# Tuning a nanobody against a bacterial thiamine-binding domain protein

The target is a bacterial thiamine-binding protein domain-containing protein.

Target sequence: MAIVEISVAPLGTGEGGVSRYVAACVELVKASGLNYELTPMGTVIEGEIDELFPLLQRMHEAPFGMAAQRVSTLIKLDDRRDGAAHDLKGKVAVVEDRMKTHPNG

Starting nanobody, numbered sequentially along the chain: EVQLVESGGGLVQTGGSLRLSCTASGSISVLIFTGWYRQVPGTQYELVAGIFRSGKIYYEDSVKGRFTISRDNAKNTLYLQMNSLKPEDTGMYYCAGLYIETAKQSWGQGTQVTVSS

The two are predicted to dock like this:
């Protein structure tokens, strides 16, 4: 289970236009169904690596589809696999699943 | 795949009005953002106005107060009401949508808007 913080910053677009890029990224995160939290510095998202990276790619790409021509994206990833909880709301569920030998899907 | 078809372009005098329509062949809900872009040949595309799936609206500064974007979800149709038209608004107007799943765009074929002085 990983937690990522992402900040997508289109460059050279005029300051009045930045809000539409932020909105696109928020809409994509909402549509993903992953747990997330908006922060002043970006967006924090919880998920498995195989779910997170495709979403991060879409968030980076979205401003180009809205007439941006240059995007600077900062990503910080923390991936914890030692069995401790690593989520936005707590740690108990991950520990309980590991103790129960959770079946792979 | 969603196909987008524009209509409503034409020739109009300065100060006049036009209403553009963009009809989607399938559910508009697969698009996170749908908007109108315009281009004079030999220039870059300019995003004029757009509406997010959530209903949040964007306008380019040069059209604020003159253009109104709207959406009819039951008809899968996006509208652009263009009032107080100026010669600078002349161009090919394209409807384009951004897919939720890929962040890639689908574009219509365009409709010509010509504003005479």
């Amino acid at each position: 289970m990983a937690i990522v913080e992402i900040s997508v910053a289109p460059l050279g677009t005029g300051e009045g236009g930045v809000s539409r890029y932020v909105a696109a990224c928020v809409e994509l995160v909402k549509a993903s169904g992953l747990n997330y939290e908006l922060t002043p510095m970006g967006t924090v998202i919880e998920g498995e690596i195989d779910e997170l990276f495709p979403l991060l790619q879409r968030m980076h790409e979205a401003p180009f589809g809205m007439a941006a021509q240059r995007v600077s994206t900062l990503i910080k990833l923390d991936d914890r696999r030692d069995g401790a909880a690593h989520d936005l709301k707590g740690k108990v569920a991950v520990v309980e699943d590991r103790m129960k030998t959770h079946p792979n899907g | 795949e969603v196909q987008l078809v524009e209509s409503g372009g034409g020739l109009v005098q300065t100060g006049g009005s036009l209403r553009l329509s963009c009809t989607a062949s399938g559910s508009i809900s697969v698009l996170i953002f749908t908007g109108w872009y315009r281009q004079v040949p030999g220039t870059q595309y300019e995003l004029v106005a757009g509406i997010f799936r959530s209903g949040k609206i964007y306008y380019e500064d040069s059209v604020k107060g003159r253009f109104t974007i709207s959406r009819d979800n039951a008809k899968n149709t996006l509208y652009l009401q263009m009032n107080s038209l100026k010669p600078e608004d002349t161009g090919m107007y394209y409807c384009a949508g951004l897919y939720i799943e890929t962040a890639k765009q689908s574009w219509g074929q365009g409709t010509q808007v010509t504003v005479s002085s």

Every structure and outcome here is a prediction, and none rests on a binding measurement.

## Round 1: K56S and I100N

This pair is predicted to bind far worse than the starting nanobody. In the original, Lys56 in CDR2 rests against the target's Ala23, and the backbone of Ile100 in CDR3 hydrogen-bonds to the target's Arg58. The variant cannot be placed reliably, so the cause is unclear, and the starting sequence remains the working design.

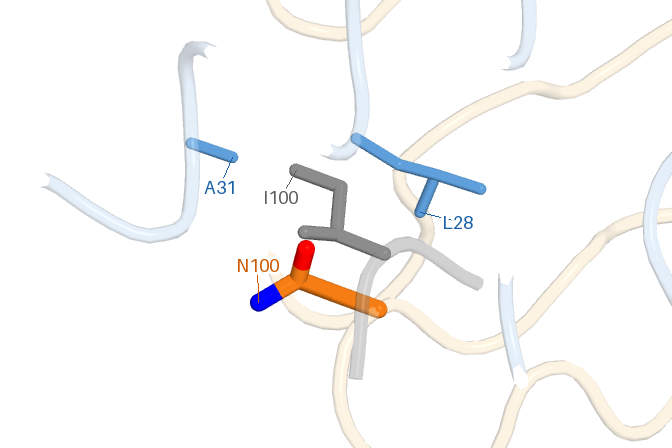
I100N near the target's Leu28 and Ala31, with the old side chain in gray, the new one in orange and target residues in blue. Dashes in these pictures mark polar contacts in a single prediction; the text goes by what most predictions agree on, which may be fewer bonds.

## Round 2: F33L and E101Q

Predicted binding diminishes, and both mutations are dropped. Phe33 in CDR1 lies against the target's Met66, while Glu101 in CDR3 only grazes the target's Arg58. The pair removes an aromatic ring and a negative charge, and either could matter.

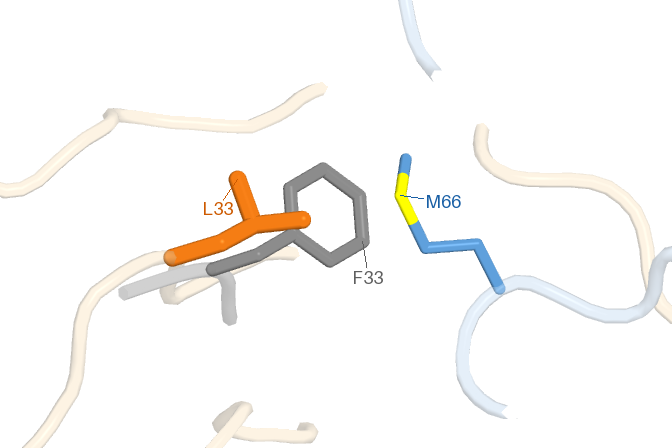
F33L beside the target's Met66.

## Round 3: F33L and F52L

By the model, this variant is much less likely to bind. Phe52 in CDR2 spreads across the target's helical residues Arg20, Ala23, Ala24 and Glu27, and shares Met66 with Phe33. Shrinking both rings at once may leave that methionine poorly covered. The pair is discarded.

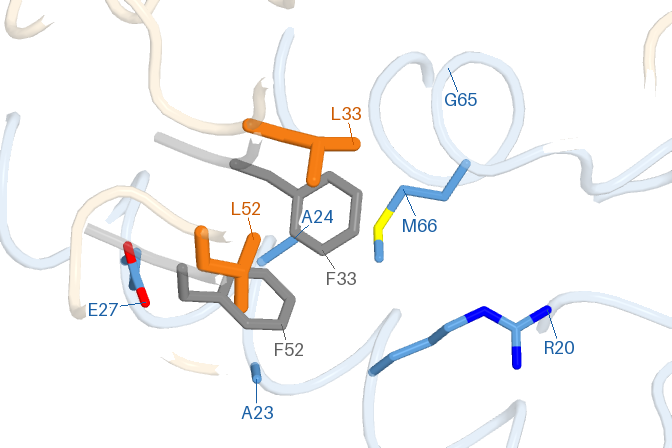
F52L and F33L with the target's Arg20, Ala23, Ala24, Glu27 and Met66.

## Round 4: R53V and L98I

These mutations are predicted to be tolerated, with no real gain, and are not kept. Position 53 in CDR2 skims the target's Glu27 as either arginine or valine. In CDR3, Leu98 contacts the target's Ala62, whereas Ile98 contacts Gly65, and the nanobody's Gln105 loses its hydrogen bond to that glycine's backbone.

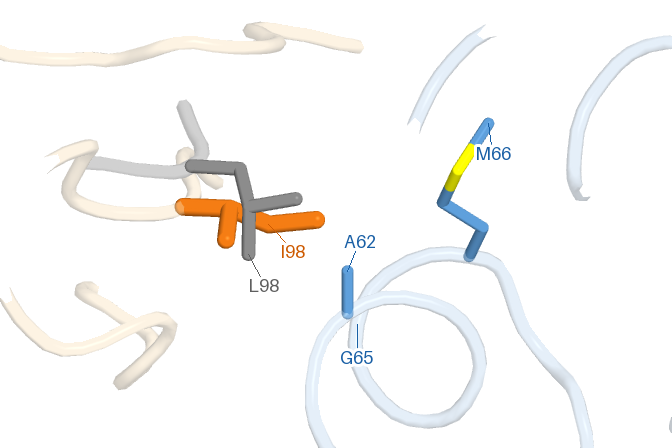
L98I next to the target's Ala62, Gly65 and Met66.

## Round 5: F33L

On its own, F33L is predicted to bind more weakly. Aromatic rings pair well with methionine's polarizable sulfur, and the smaller leucine probably cannot replace that contact with the target's Met66. This mutation could account for the setback in round 2. Phe33 stays.

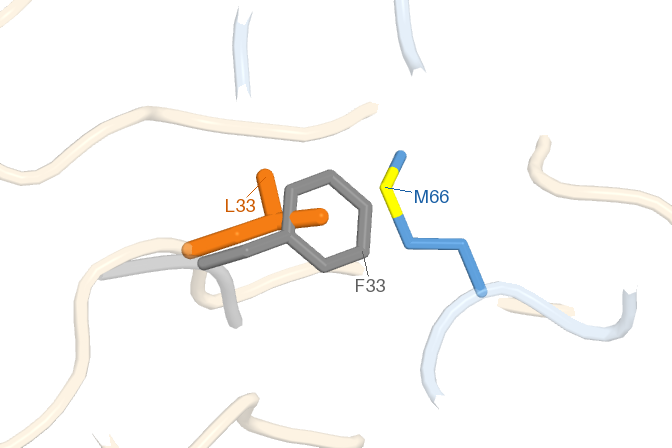
F33L and the target's Met66.

## Round 6: F33K and T102E

The combination is predicted to be severely damaging and is rejected. Thr102 in CDR3 hardly reaches the target's Arg58, so it has little contact to lose. Lysine at 33 swaps the ring against the target's Met66 for a charged chain, a plausible culprit, though T102E may contribute.

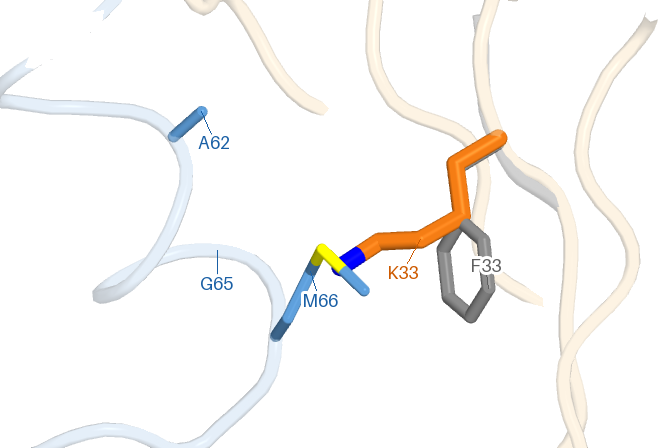
F33K, laid onto the earlier design's pose, near the target's Ala62, Gly65 and Met66.

## Round 7: A103D

Predicted binding falls sharply with this single mutation. Ala103 in CDR3 tucks against the target's Arg58 and Glu61, and the aspartate variant finds no dependable pose. The arginine might seem a good partner, but repulsion from Glu61 and the cost of shielding a carboxylate from water may outweigh it. Alanine is retained.

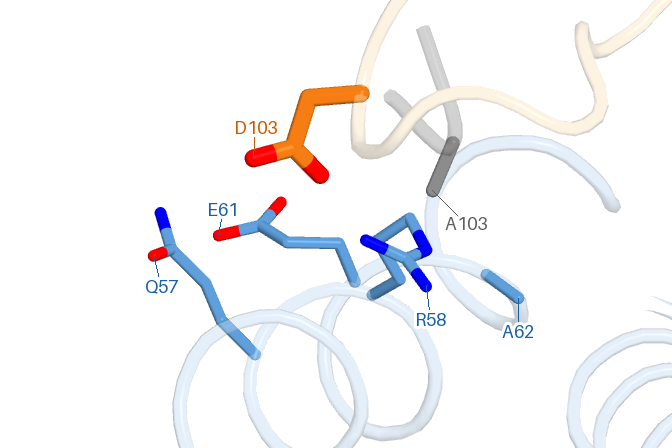
A103D, laid onto the earlier design's pose, among the target's Gln57, Arg58, Glu61 and Ala62.

## Round 8: S54D

S54D is predicted to bind worse. Ser54 in CDR2 hydrogen-bonds to the target's Glu27. Aspartate normally lacks a side-chain hydrogen to donate and would bring two negative charges together, which likely explains the result. The serine stays.

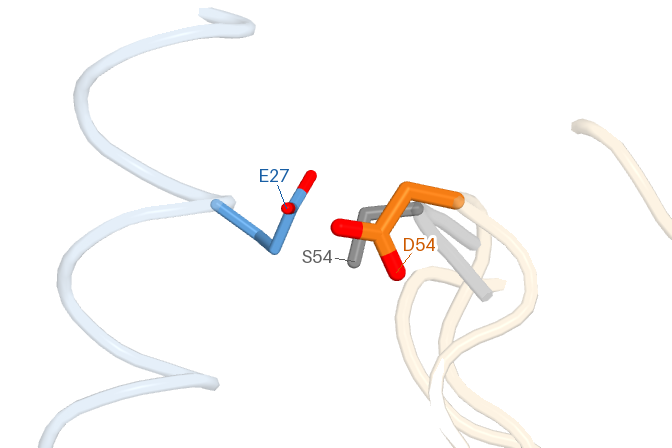
S54D facing the target's Glu27.

## Round 9: F52I and L98F

The model rates this pair far less likely to bind, so neither is adopted. Isoleucine, branched close to the backbone, may sit poorly on the target helix around Ala23 and Ala24. Phenylalanine at 98 may crowd the target's Ala62. With no reliable complex, these possibilities cannot be separated.

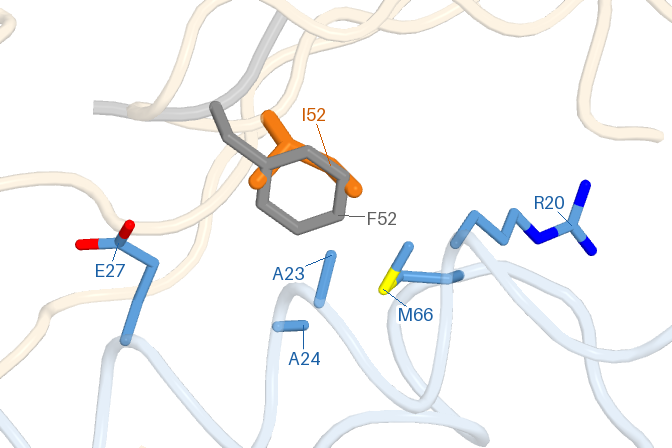
F52I over the target's Arg20, Ala23, Ala24, Glu27 and Met66.

## Round 10: I32L and A103I

Together these are predicted to boost binding, and both enter the working design. In CDR1, Leu32 keeps the old contact with the target's Glu27 and adds Leu28. Ile103 still meets the target's Arg58 and Glu61, and now reaches Leu28 and Ala62 too.

The two side chains thus converge on one nonpolar patch, and covering it may explain the gain, though neither can be credited alone. The backbone of the nanobody's Ser54 also gains a hydrogen bond to the target's Glu27.

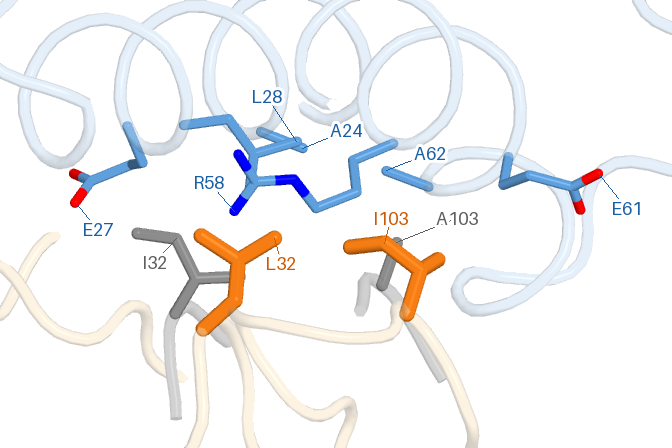
A103I and I32L around the target's Glu27, Leu28, Arg58, Glu61 and Ala62.

## Round 11: F52W and Y58D

This variant is predicted to bind far more weakly than the new working design and is set aside. Trp52 misses the target's Arg20 and Met66, which phenylalanine reached. In CDR2, Tyr58 both lay against Arg20 and hydrogen-bonded to it, while Asp58 makes no lasting contact despite its complementary charge. The nanobody also loses hydrogen bonds from Ser54 to Glu27 and from framework Tyr37 to the Gly65 backbone, suggesting a wider disturbance.

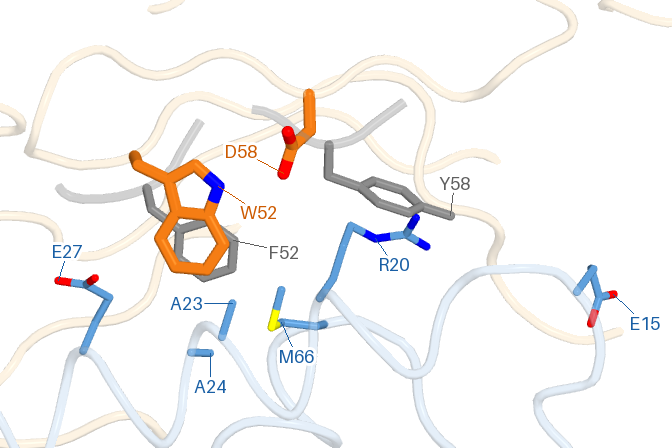
F52W and Y58D near the target's Arg20, Ala23, Ala24, Glu27 and Met66.

## Round 12: F33P and L98Y

Predicted binding is greatly diminished, and the working design stands. Proline removes the ring that meets the target's Met66 and constrains the CDR1 backbone. Tyrosine may be too large where Leu98 nestles against the target's Ala62 and Gly65. Either could explain why no convincing complex emerges.

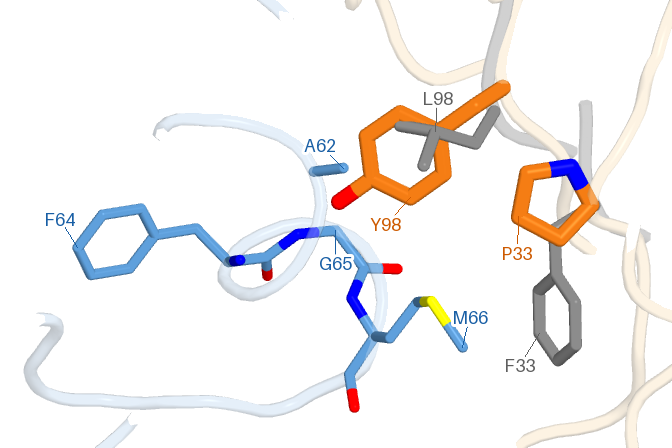
L98Y and F33P, laid onto the earlier design's pose, near the target's Ala62, Gly65 and Met66.

## Round 13: L32M and I103L

The pair is predicted to bind much worse and is not kept. Met32 retains the target's Glu27 and Leu28 and adds Ala24, while Leu103 touches the same residues as isoleucine. Those contacts do not explain the drop. Elsewhere, the nanobody's Tyr37 loses its hydrogen bond to Gly65 and Lys56 leaves Ala23, so the altered shapes may shift the fit.

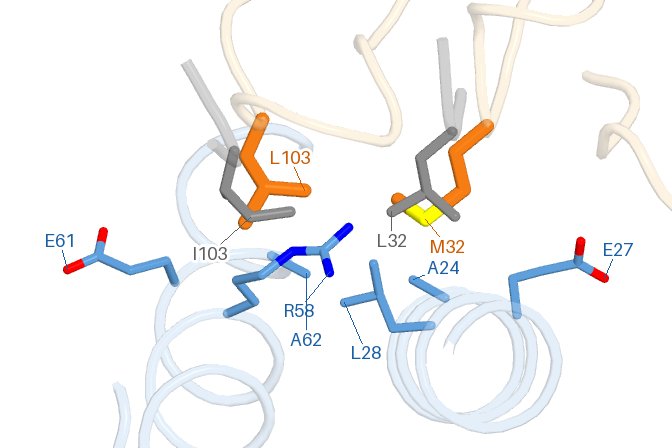
I103L and L32M with the target's Ala24, Glu27, Leu28, Arg58, Glu61 and Ala62.

## Round 14: Y58W and I103R

In the model, these mutations make binding far less likely. Tryptophan lacks the hydroxyl with which Tyr58 can hydrogen-bond to the target's Arg20. Arginine at 103 would put a positive charge by the target's Arg58 and nonpolar Leu28. Both are plausible liabilities, and both are discarded.

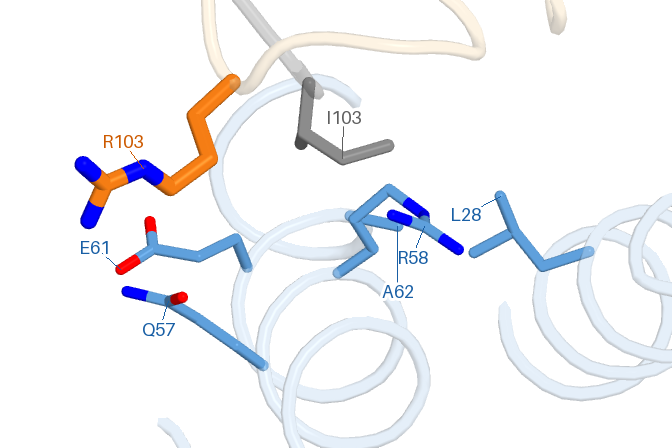
I103R among the target's Leu28, Arg58, Glu61 and Ala62.

## Round 15: L32Y and I103Y

Two tyrosines are predicted to be highly damaging. Leu32 and Ile103 already share the target's Leu28, so there may be too little room for large rings with polar tips. The variant has no trustworthy pose to confirm this, and the working design is unchanged.

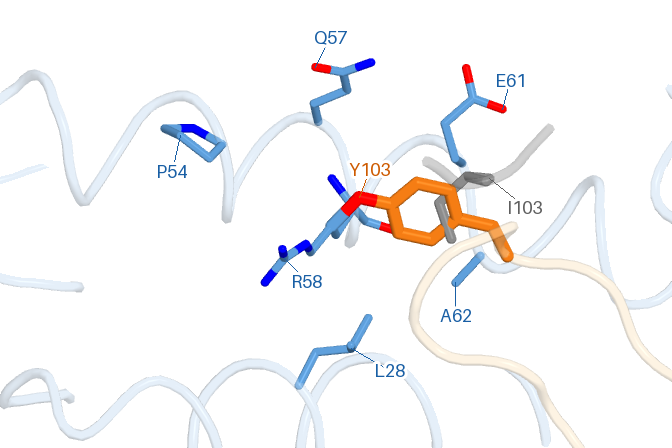
I103Y near the target's Leu28, Arg58, Glu61 and Ala62.

## Round 16: F52L and L98Q

This design is predicted to bind more tightly, and both mutations are carried forward. Leu52 gives up the target's Arg20 but keeps Ala23, Ala24, Glu27 and Met66. Gln98 stays against the target's Ala62 and trades contact with Gly65 for a hydrogen bond to the Glu61 backbone, while the nanobody's Tyr58 loses its bond to Arg20. Unlike in round 3, Leu52 is now accompanied by Phe33, Leu32 and Ile103, which may matter.

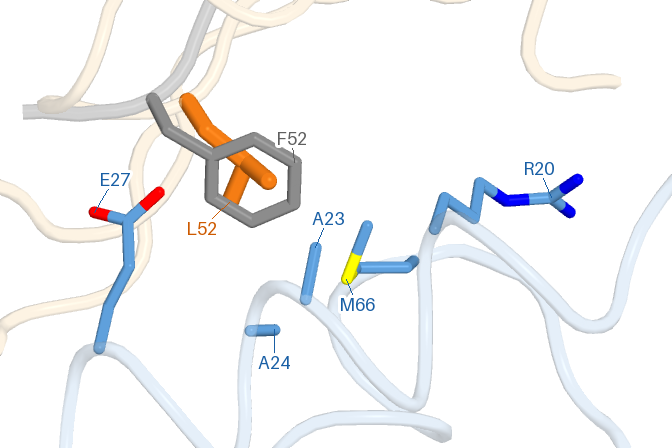
F52L with the target's Arg20, Ala23, Ala24, Glu27 and Met66.

## Round 17: Q98L

Restoring leucine is predicted to be advantageous, and this becomes the working design. Position 98 gives up its hydrogen bond to the target's Glu61 backbone and again covers Ala62 and Gly65, small residues that probably suit a nonpolar partner. The nanobody's Tyr58 regains its bond to the target's Arg20, although Ile100 loses its backbone bond to Arg58.

Only F52L now separates this design from that of round 10, so the predicted gain in round 16 can be traced to Leu52.

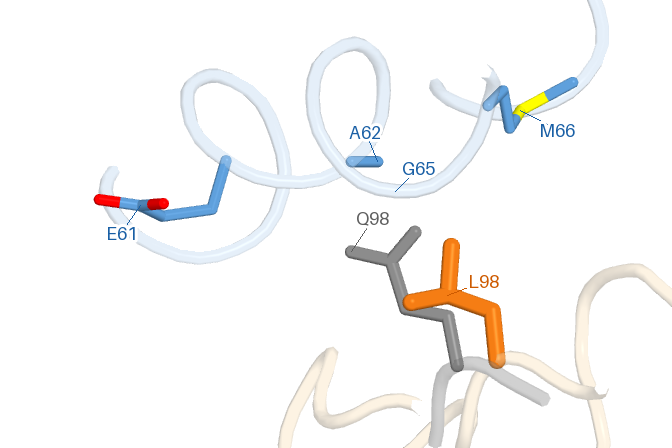
Q98L beside the target's Glu61, Ala62, Gly65 and Met66.

## Round 18: L32W and I100T

The variant is predicted to bind far worse and is rejected. Trp32 leaves the target's Glu27 and spans Ala24, Leu28, Ala62 and Met66, while Thr100 restores the backbone hydrogen bond to the target's Arg58. However, the nanobody's Leu52 loses Ala24, and Ser54 loses its packing and backbone bond with Glu27. The large ring may be pushing CDR2 aside, though its effect is not isolated.

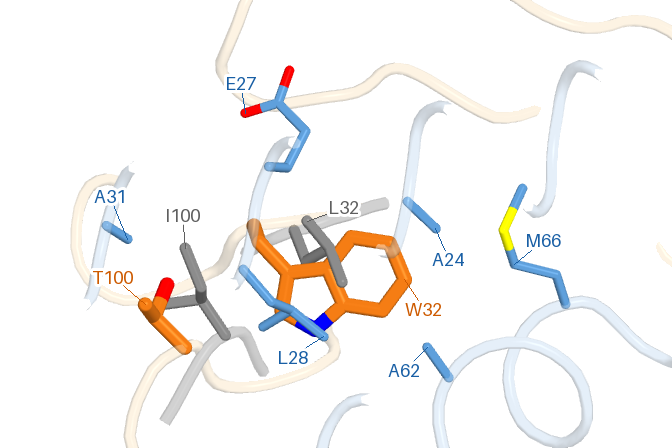
L32W and I100T with the target's Ala24, Glu27, Leu28, Ala31, Ala62 and Met66.

## What this target wants from a binder

The best design comes from round 17. It carries I32L, F52L and A103I, has a confidently modelled interface, and is predicted to bind far better than the start.

Final sequence: EVQLVESGGGLVQTGGSLRLSCTASGSISVLLFTGWYRQVPGTQYELVAGILRSGKIYYEDSVKGRFTISRDNAKNTLYLQMNSLKPEDTGMYYCAGLYIETIKQSWGQGTQVTVSS

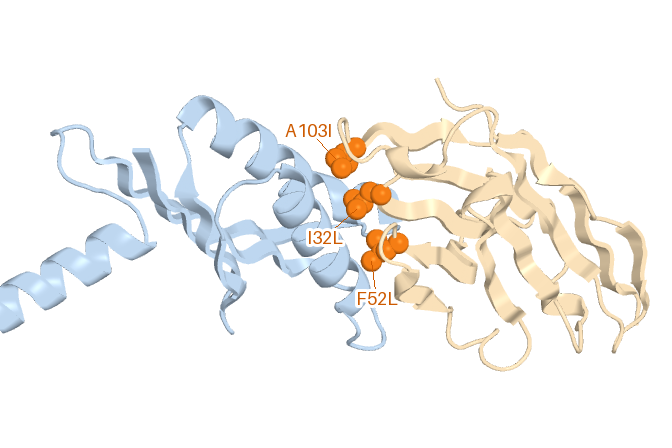
The final complex, with the target in pale blue, the nanobody in pale orange and side chains that differ from the start as orange spheres.

The predictions favor medium-sized nonpolar side chains against the target's helices. The nanobody's Leu32 and Ile103 share Leu28, Leu52 covers Ala23 and Ala24, and Leu98 covers Ala62 and Gly65. Position 33 does best with phenylalanine against the target's Met66.

Polar contacts complete the modelled interface. Ser54 hydrogen-bonds to the target's Glu27, Tyr58 to Arg20, and Tyr37 and Gln105 to the Gly65 backbone.

The clearest things to avoid, by the model, are aspartate at 54 or 103 and leucine at 33. Tryptophan or tyrosine at 32, 52, 98 or 103 also fares poorly, though only tested alongside other mutations. Overall, the predictions favor side chains that fit without disturbing their neighbors, since extra contacts at one position can come with losses elsewhere.